The binder covers a largely hydrophobic helical surface of its target, a PH domain-containing protein, together with neighbouring strands and loops that mix charged and aromatic side chains. It is an 80-residue minibinder that meets this surface with two helices. All structures and changes in binding described here are computed predictions, and none has been measured in the laboratory.

Target sequence: MIVHRTTSSLAWWLSGLALIALAWWGKPLVQSDQFENHFYGLFYYSILAGMALFWALPSEQRCYDGIFERRTMLFGLIPLYKVSAPVQAFSEIRLEQDPNLFRKDTIWLMVCGVKDDSEQVERFAFANWSATRRNLAKADALAQTLSAATGLAIQTAEVEVQ

Starting binder sequence: HHHHHYERARRVLEKFKRLLAILRIALKFFVNQFLDDQRNLSPIDPEEFSELKAAFDEAIDAYFDAVAEAFDAFFDARFQ

Modelled complex:
């Protein structure tokens, strides 16, 4: 069974600490007796609550028993939602590079296929990393492991490392 | 006395606006991670996905700008 978590354990814990720090910085707004500060606090903590919801639901991708499966995991422990597709729906493993909103581009390890003669493309995003030389090596190693397990050919796309 | 209360209230608003600026950046980071997590639910191509991310980024900026304007108007109405 091949498993990849979308957010590393370190990144997940650091994000949780950042949420706690943000919650701590907003504490004076809640502790004030003034209505204005409670109004500001309501807005501030509503956004933090939404962010905490996203944080609590990390994803993991699996390949086993002839399927690709994505799990949404409560705190990384309890699967709440699963989506799967058979390996036969795909024809190749491909590395893709997408822009990132915040920092360096993202390397995606994609499993792709063309549905019959249509131009429709089936896609399953198995893993992603920021675009560094070390992470490109990890992506290549995982692609080879997936190729060996599934029989899908690796199609190398151009990926720029900075 | 009135100037003292005004200046203290103004410092609180300014501190809150700095918290808003940090929150805006943190929200963009979390939304980007959420969109990455959701990518494999749809056969969206790289260009469409990039456009979707840009749309959320712009929407977040527009929302926070509107909220900051509303808070300024609320402050002015309270302390005029």
């Amino acid at each position: 069974m091949i498993v990849h978590r979308t957010t590393s354990s370190l990144a997940w814990w650091l994000s949780g600490l950042a949420l706690i720090a943000l919650a701590w910085w907003g504490k004076p707004l809640v502790q004030s007796d003034q209505f204005e500060n409670h109004f500001y606090g309501l807005f501030y903590y509503s956004i933090l609550a939404g962010m905490a919801l996203f944080w609590a639901l990390p994803s993991e991708q699996r390949c086993y028993d002839g399927i690709f499966e994505r799990r949404t995991m409560l705190f990384g422990l309890i699967p709440l939602y699963k989506v799967s597709a058979p390996v036969q729906a795909f024809s190749e493993i491909r590395l893709e590079q997408d822009p990132n909103l915040f920092r360096k581009d993202t390397i995606w390890l994609m499993v792709c296929g063309v549905k019959d003669d249509s131009e429709q493309v089936e896609r399953f995003a198995f893993a992603n990393w920021s675009a560094t030389r070390r992470n490109l090596a990890k992506a290549d190693a995982l692609a080879q492991t997936l190729s060996a397990a599934t029989g899908l050919a690796i199609q190398t796309a151009e990926v720029e490392v900075q | 006395h009135h100037h003292h209360h005004y200046e203290r209230a103004r410092r609180v608003l300014e501190k809150f606006k700095r918290l808003l600026a940090i929150l805006r950046i943190a929200l963009k980071f979390f939304v980007n991670q959420f969109l990455d997590d959701q990518r494999n639910l749809s056969p969206i191509d790289p260009e469409e996905f990039s456009e979707l991310k840009a749309a959320f980024d712009e929407a977040i900026d527009a929302y926070f700008d509107a909220v900051a304007e509303a808070f300024d108007a609320f402050f002015d109405a309270r302390f005029q």

Each mutant carries one replacement and is compared with the working design, which is the best binder so far and initially the starting sequence.

The first mutant changes Phe79 to His in the binder's second helix, where the phenylalanine only grazes target Glu36. Given this replacement, predicted binding rises, and His79 enters the working design. The histidine forms a hydrogen bond to Glu36, suggesting that a polar ring suits this carboxylate better than a hydrocarbon ring does.

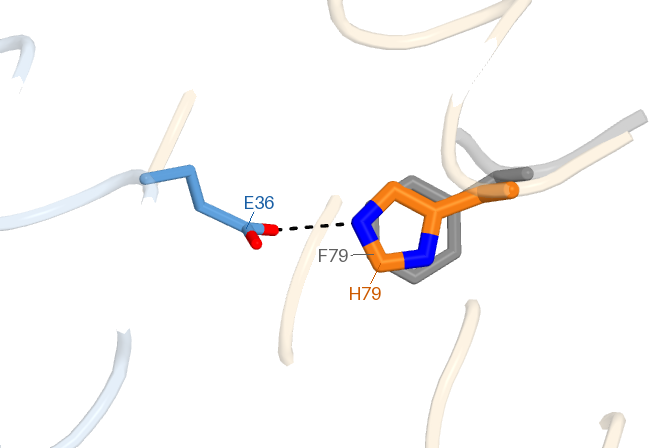
Phe79 to His beside target Glu36, with the old side chain in gray, the new one in orange and the target residue in blue. In every panel, a dashed line is a polar contact in that particular model; the text goes by what most predictions agree on, which may be fewer bonds.

Phe16 to Leu alters a first-helix residue that rests against target Leu29 and Tyr40. With this change, modelled binding goes down, so Phe16 stays. Leucine keeps the contact with Tyr40 but loses Leu29, probably because it is too small to span both.

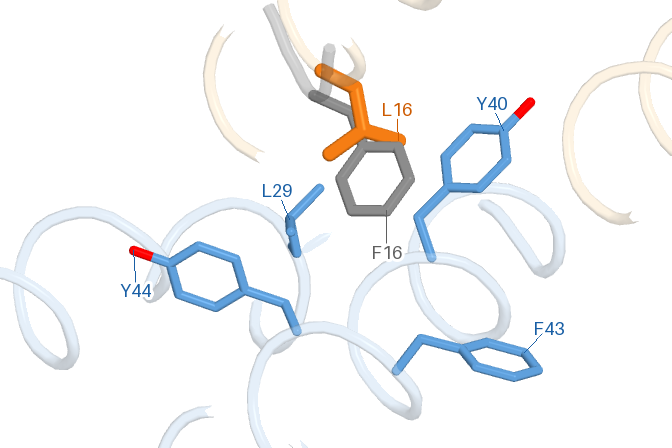
Phe16 to Leu, with target Leu29, Tyr40, Phe43 and Tyr44.

Arg39 to Glu reverses the charge of a first-helix residue that forms salt bridges with target Glu96 and Asp98, lies against Trp108 and sits near Arg123. Once Glu39 is in the sequence, affinity is predicted to be far lower, and the mutant is set aside. The glutamate pairs with Arg123 but gives up the other contacts. A likely cost is the placement of negative charge near the target's Glu96 and Asp98.

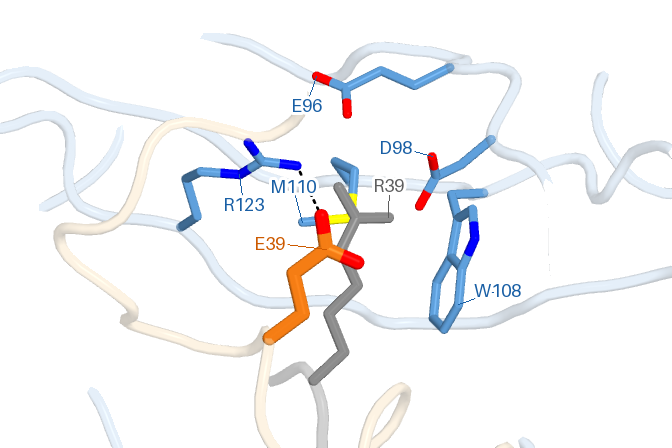
Arg39 to Glu, with target Glu96, Asp98, Trp108, Met110 and Arg123.

Lys28 to Thr shortens a first-helix side chain that lies along Phe102 in a target loop. The replacement is expected to weaken the complex greatly, and Lys28 is retained. Threonine scarcely reaches the ring, which suggests that the lysine's long hydrocarbon stem provides useful packing.

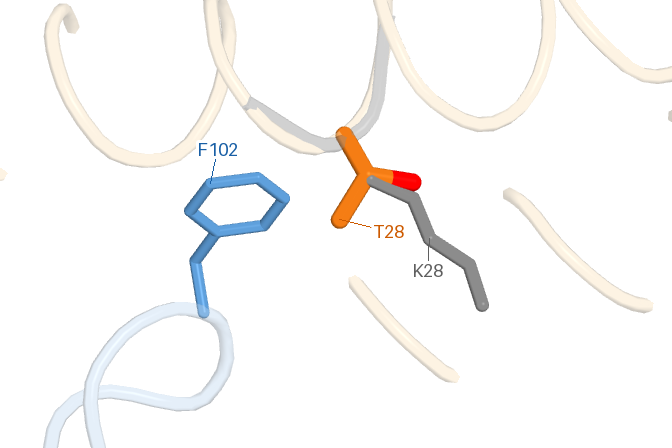
Lys28 to Thr beside target Phe102.

Lys53 to Leu affects a second-helix residue in marginal contact with target Pro99, Asn100, Leu101 and Thr106. Predicted binding to the target drops, and the lysine stays. Leucine settles against Asn100 and Leu101, so its own contacts do not explain the result. Losses elsewhere, including that between binder Leu27 and target Ile47, may contribute.

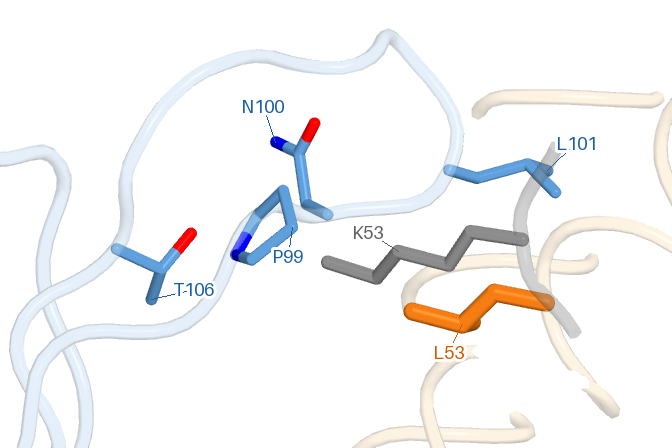
Lys53 to Leu, with target Pro99, Asn100, Leu101 and Thr106.

Arg39 to Leu puts a neutral side chain in place of the arginine that pairs with target Glu96 and Asp98 and touches Trp108. Here computed binding stays about where it was, and the working design keeps Arg39. Leucine finds no consistent partner, while hydrogen bonds appear from binder Gln33 to target Thr7 and from binder Gln38 to the backbone of target Leu57. The salt bridges thus seem dispensable, and the penalty for glutamate more likely comes from its negative charge.

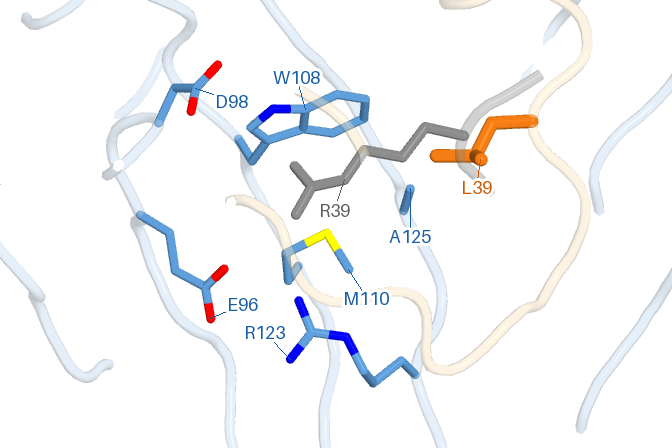
Arg39 to Leu, with target Glu96, Asp98, Trp108, Met110, Arg123 and Ala125.

Leu41 to Asp introduces an acid at a first-helix position that brushes target Arg70. With Asp41 in the sequence, predicted affinity is lower, so Leu41 remains. The aspartate makes only a glancing contact with target Val83. Such faint contacts explain little, although aspartate's low helix propensity may matter.

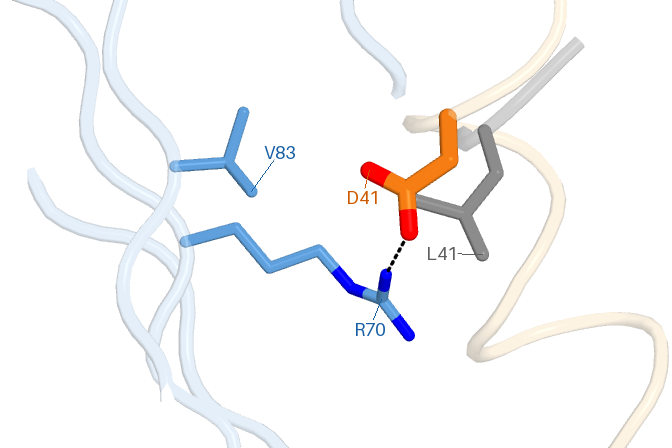
Leu41 to Asp, with target Arg70 and Val83.

Val12 to Asn places an amide early in the first helix, where valine leans on target Tyr40. This replacement is expected to strengthen the complex and is carried forward. Asn12 lies against target Asn37 instead, and binder Ile22 gains contact with target Trp25. The amide plausibly makes a better match for this polar edge of the helical surface.

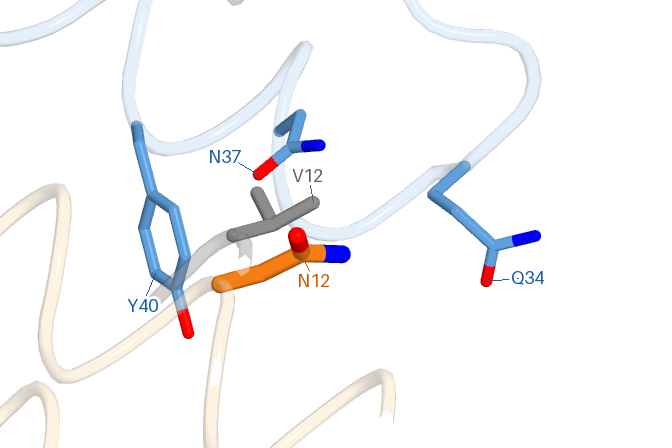
Val12 to Asn, with target Gln34, Asn37 and Tyr40.

Phe49 to Met exchanges a second-helix ring that sits against Trp108 on a target strand. Given methionine, modelled binding drops, and Phe49 is kept. The new side chain leaves Trp108 and only skims target Asp98, so the loss of aromatic packing is the likely cause.

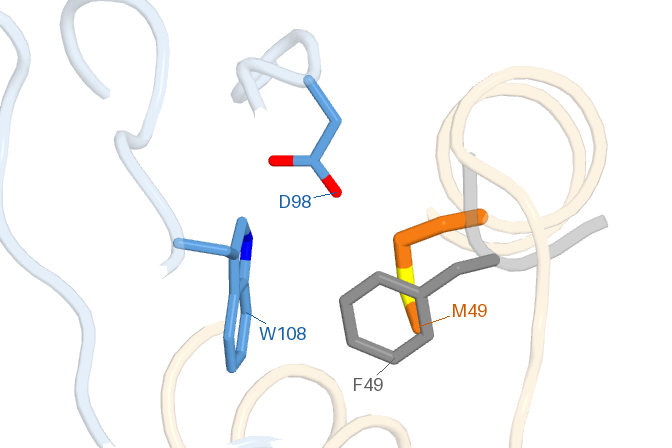
Phe49 to Met, with target Asp98 and Trp108.

Phe71 to Asp changes a second-helix residue nestled among target Phe39, Tyr40 and Phe43. For this mutant, predicted binding goes down, and the working design is unchanged. Aspartate still touches Tyr40 but loses both phenylalanines and comes up against target Glu36. Reduced hydrophobic packing and repulsion between the acids probably both contribute.

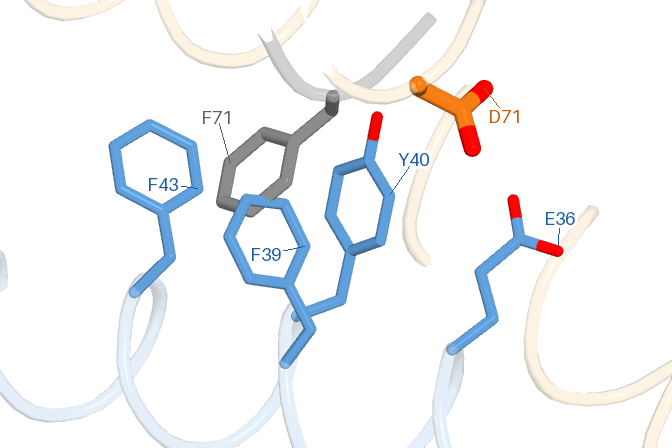
Phe71 to Asp, with target Glu36, Phe39, Tyr40 and Phe43.

Pro46 to Ala alters a residue near the start of the second helix, at the fringe of target Glu96, Asp98 and Arg123. Once alanine is in place, computed affinity is essentially unchanged, and the replacement is not adopted. Ala46 has only slight contact with Asp98, consistent with a position that adds little to the interface.

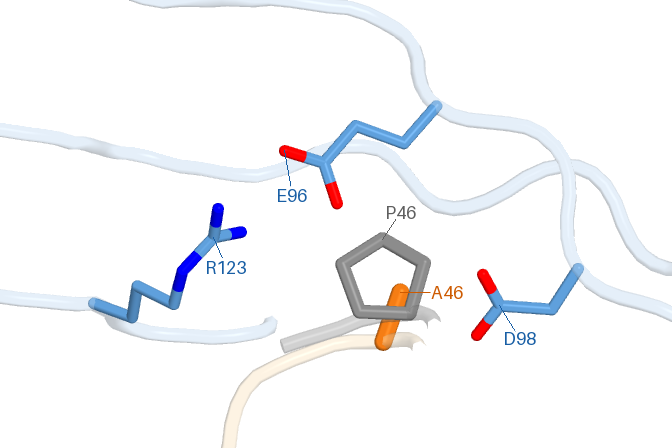
Pro46 to Ala, with target Glu96, Asp98 and Arg123.

Asn40 to Thr replaces a first-helix amide that touches target Arg70 and Ala125 and forms hydrogen bonds to Gln61 and the Ala125 backbone. It is expected to leave the complex about as stable as before, and Asn40 stays. Threonine lacks those hydrogen bonds but fits against target Arg70 and Phe124, which may compensate.

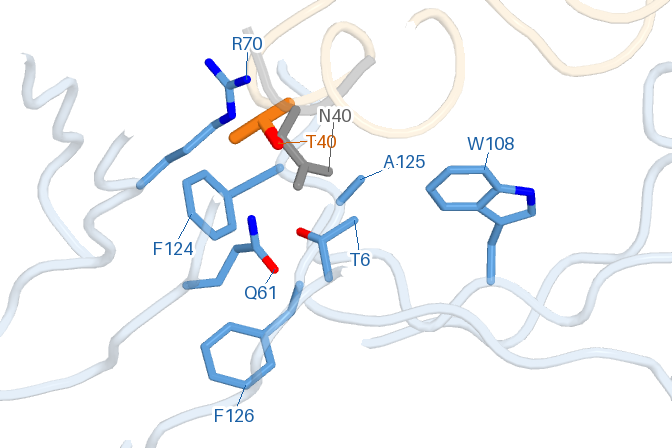
Asn40 to Thr, with target residues including Gln61, Arg70, Phe124 and Ala125.

Leu23 to Phe enlarges a side chain midway along the first helix, seated against target Tyr44, Ile47 and Leu48. Predicted binding falls with this replacement, so Leu23 is retained. The ring keeps Tyr44 and Ile47 and reaches target Leu22 and Met51, but loses Leu48. Binder Leu19, Leu20 and Ile22 also lose contacts, suggesting that the extra bulk disturbs the neighbouring fit.

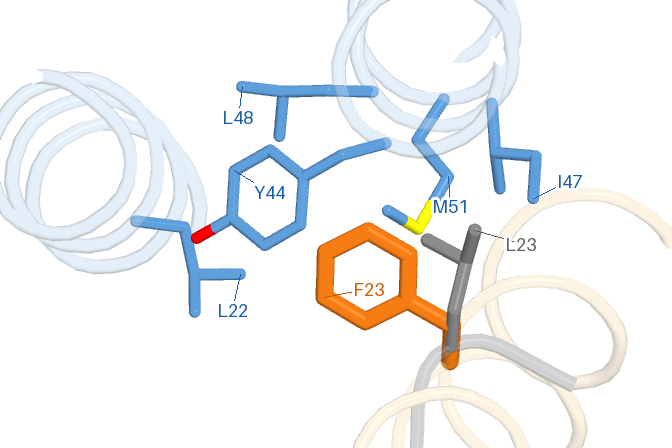
Leu23 to Phe, with target Leu22, Tyr44, Ile47, Leu48 and Met51.

Arg8 to Lys swaps basic residues early in the first helix, where arginine just reaches target Gln34. In this case modelled binding holds roughly steady, and Arg8 remains. Lysine touches Gln34 just as lightly, as might be expected of a conservative change at the periphery.

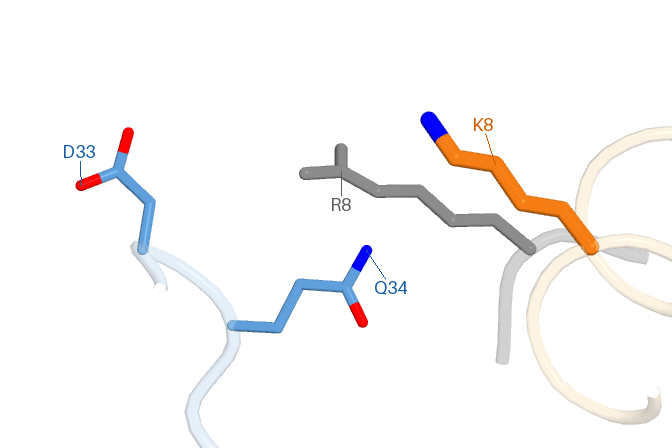
Arg8 to Lys, with target Asp33 and Gln34.

Phe30 to Leu changes a first-helix residue surrounded by target Ser15, Leu19, Met51, Phe54 and Trp55. With leucine in the sequence, affinity is predicted to be lower, and Phe30 stays. Only Met51 remains in contact with the new side chain, which apparently underfills the pocket.

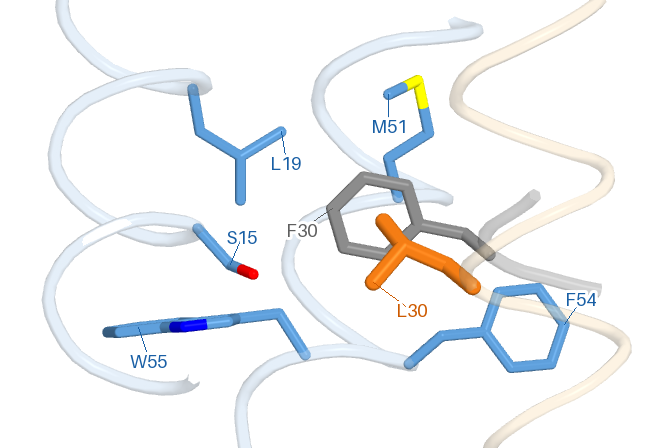
Phe30 to Leu, with target Ser15, Leu19, Met51, Phe54 and Trp55.

Leu13 to His brings a polar ring to a first-helix position that abuts target Tyr40. The replacement is expected to strengthen the complex, and it joins the working design. Histidine preserves the packing and adds a hydrogen bond to Tyr40. The likely advantage is that it complements both the tyrosine's ring and its hydroxyl.

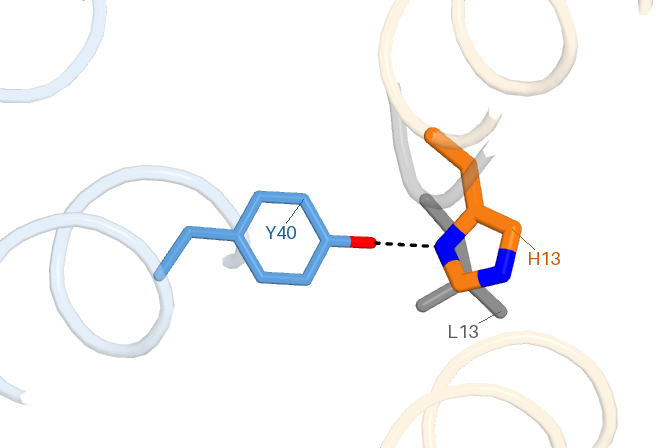
Leu13 to His beside target Tyr40.

Phe74 to Leu alters a residue late in the second helix that covers target Phe35, Glu36 and Phe39. Given this change, predicted binding drops sharply, and Phe74 is kept. Leucine touches only Glu36, which points to the lost packing with the target's aromatic rings as the cause.

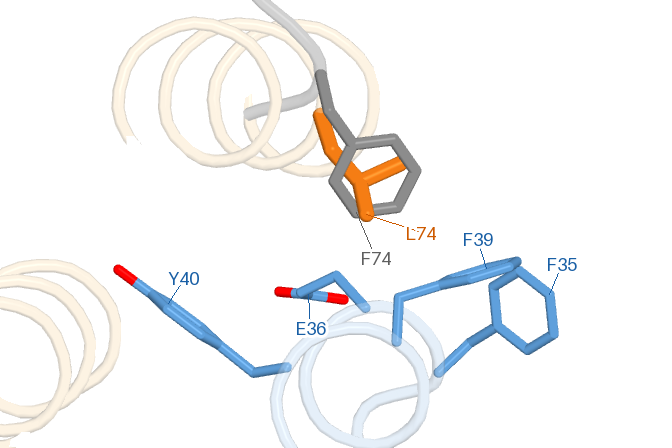
Phe74 to Leu, with target Phe35, Glu36, Phe39 and Tyr40.

His79 to Asn exchanges the second-helix histidine that forms a hydrogen bond to target Glu36. With asparagine, computed binding goes down, so His79 stays. The amide merely grazes Glu36, as the original phenylalanine does. Polarity alone seems insufficient, and the side chain probably needs the reach and geometry to make the bond.

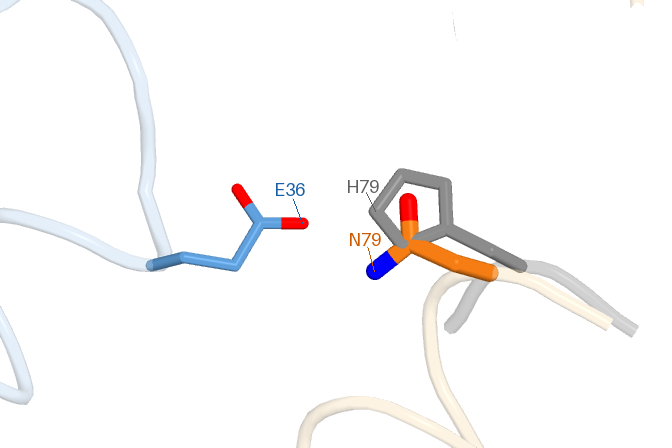
His79 to Asn beside target Glu36.

The best design overall combines Val12 to Asn, Leu13 to His and Phe79 to His. It is predicted to bind far better than the starting binder, and its interface is modelled with confidence.

Final binder sequence: HHHHHYERARRNHEKFKRLLAILRIALKFFVNQFLDDQRNLSPIDPEEFSELKAAFDEAIDAYFDAVAEAFDAFFDARHQ

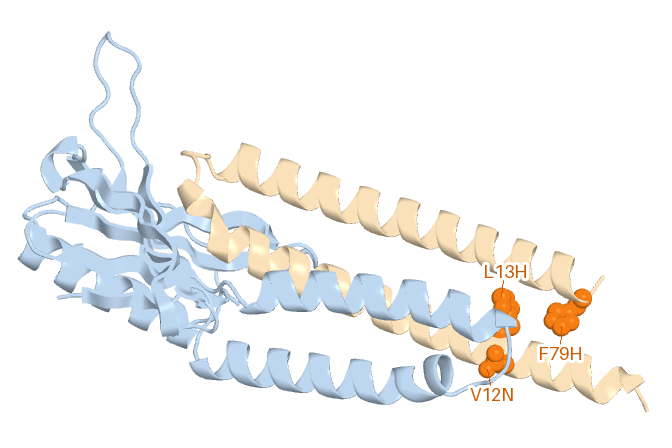
The whole final complex, with the target in pale blue, the binder in pale orange and the side chains that differ from the start as orange spheres.

The predictions favor a binder that meets the target's hydrophobic surface with aromatic rings. Binder Phe16 spans target Leu29 and Tyr40, Phe30 fills the pocket around target Met51 and Trp55, Phe49 lies on target Trp108, and Phe71 and Phe74 together cover target Phe35, Phe39, Tyr40 and Phe43. Binder position 23 is better served by leucine than by the larger phenylalanine. Along the target loop containing Leu101 and Phe102, lysine is preferred to threonine at binder position 28 and to leucine at position 53.

At the polar edge of the helical surface, the predictions favor side chains able to reach a hydrogen-bonding partner. In the final model, binder Asn12 bonds to target Gln34 and Asn37, His13 to target Tyr40, and His79 to target Glu36. Binder positions 8, 40 and 46 tolerate the replacements tried, and position 39 accepts either arginine or leucine. The changes to avoid are removing the interface rings, shortening Lys28 or His79, adding bulk at position 23, and placing an acid at binder position 39, 41 or 71.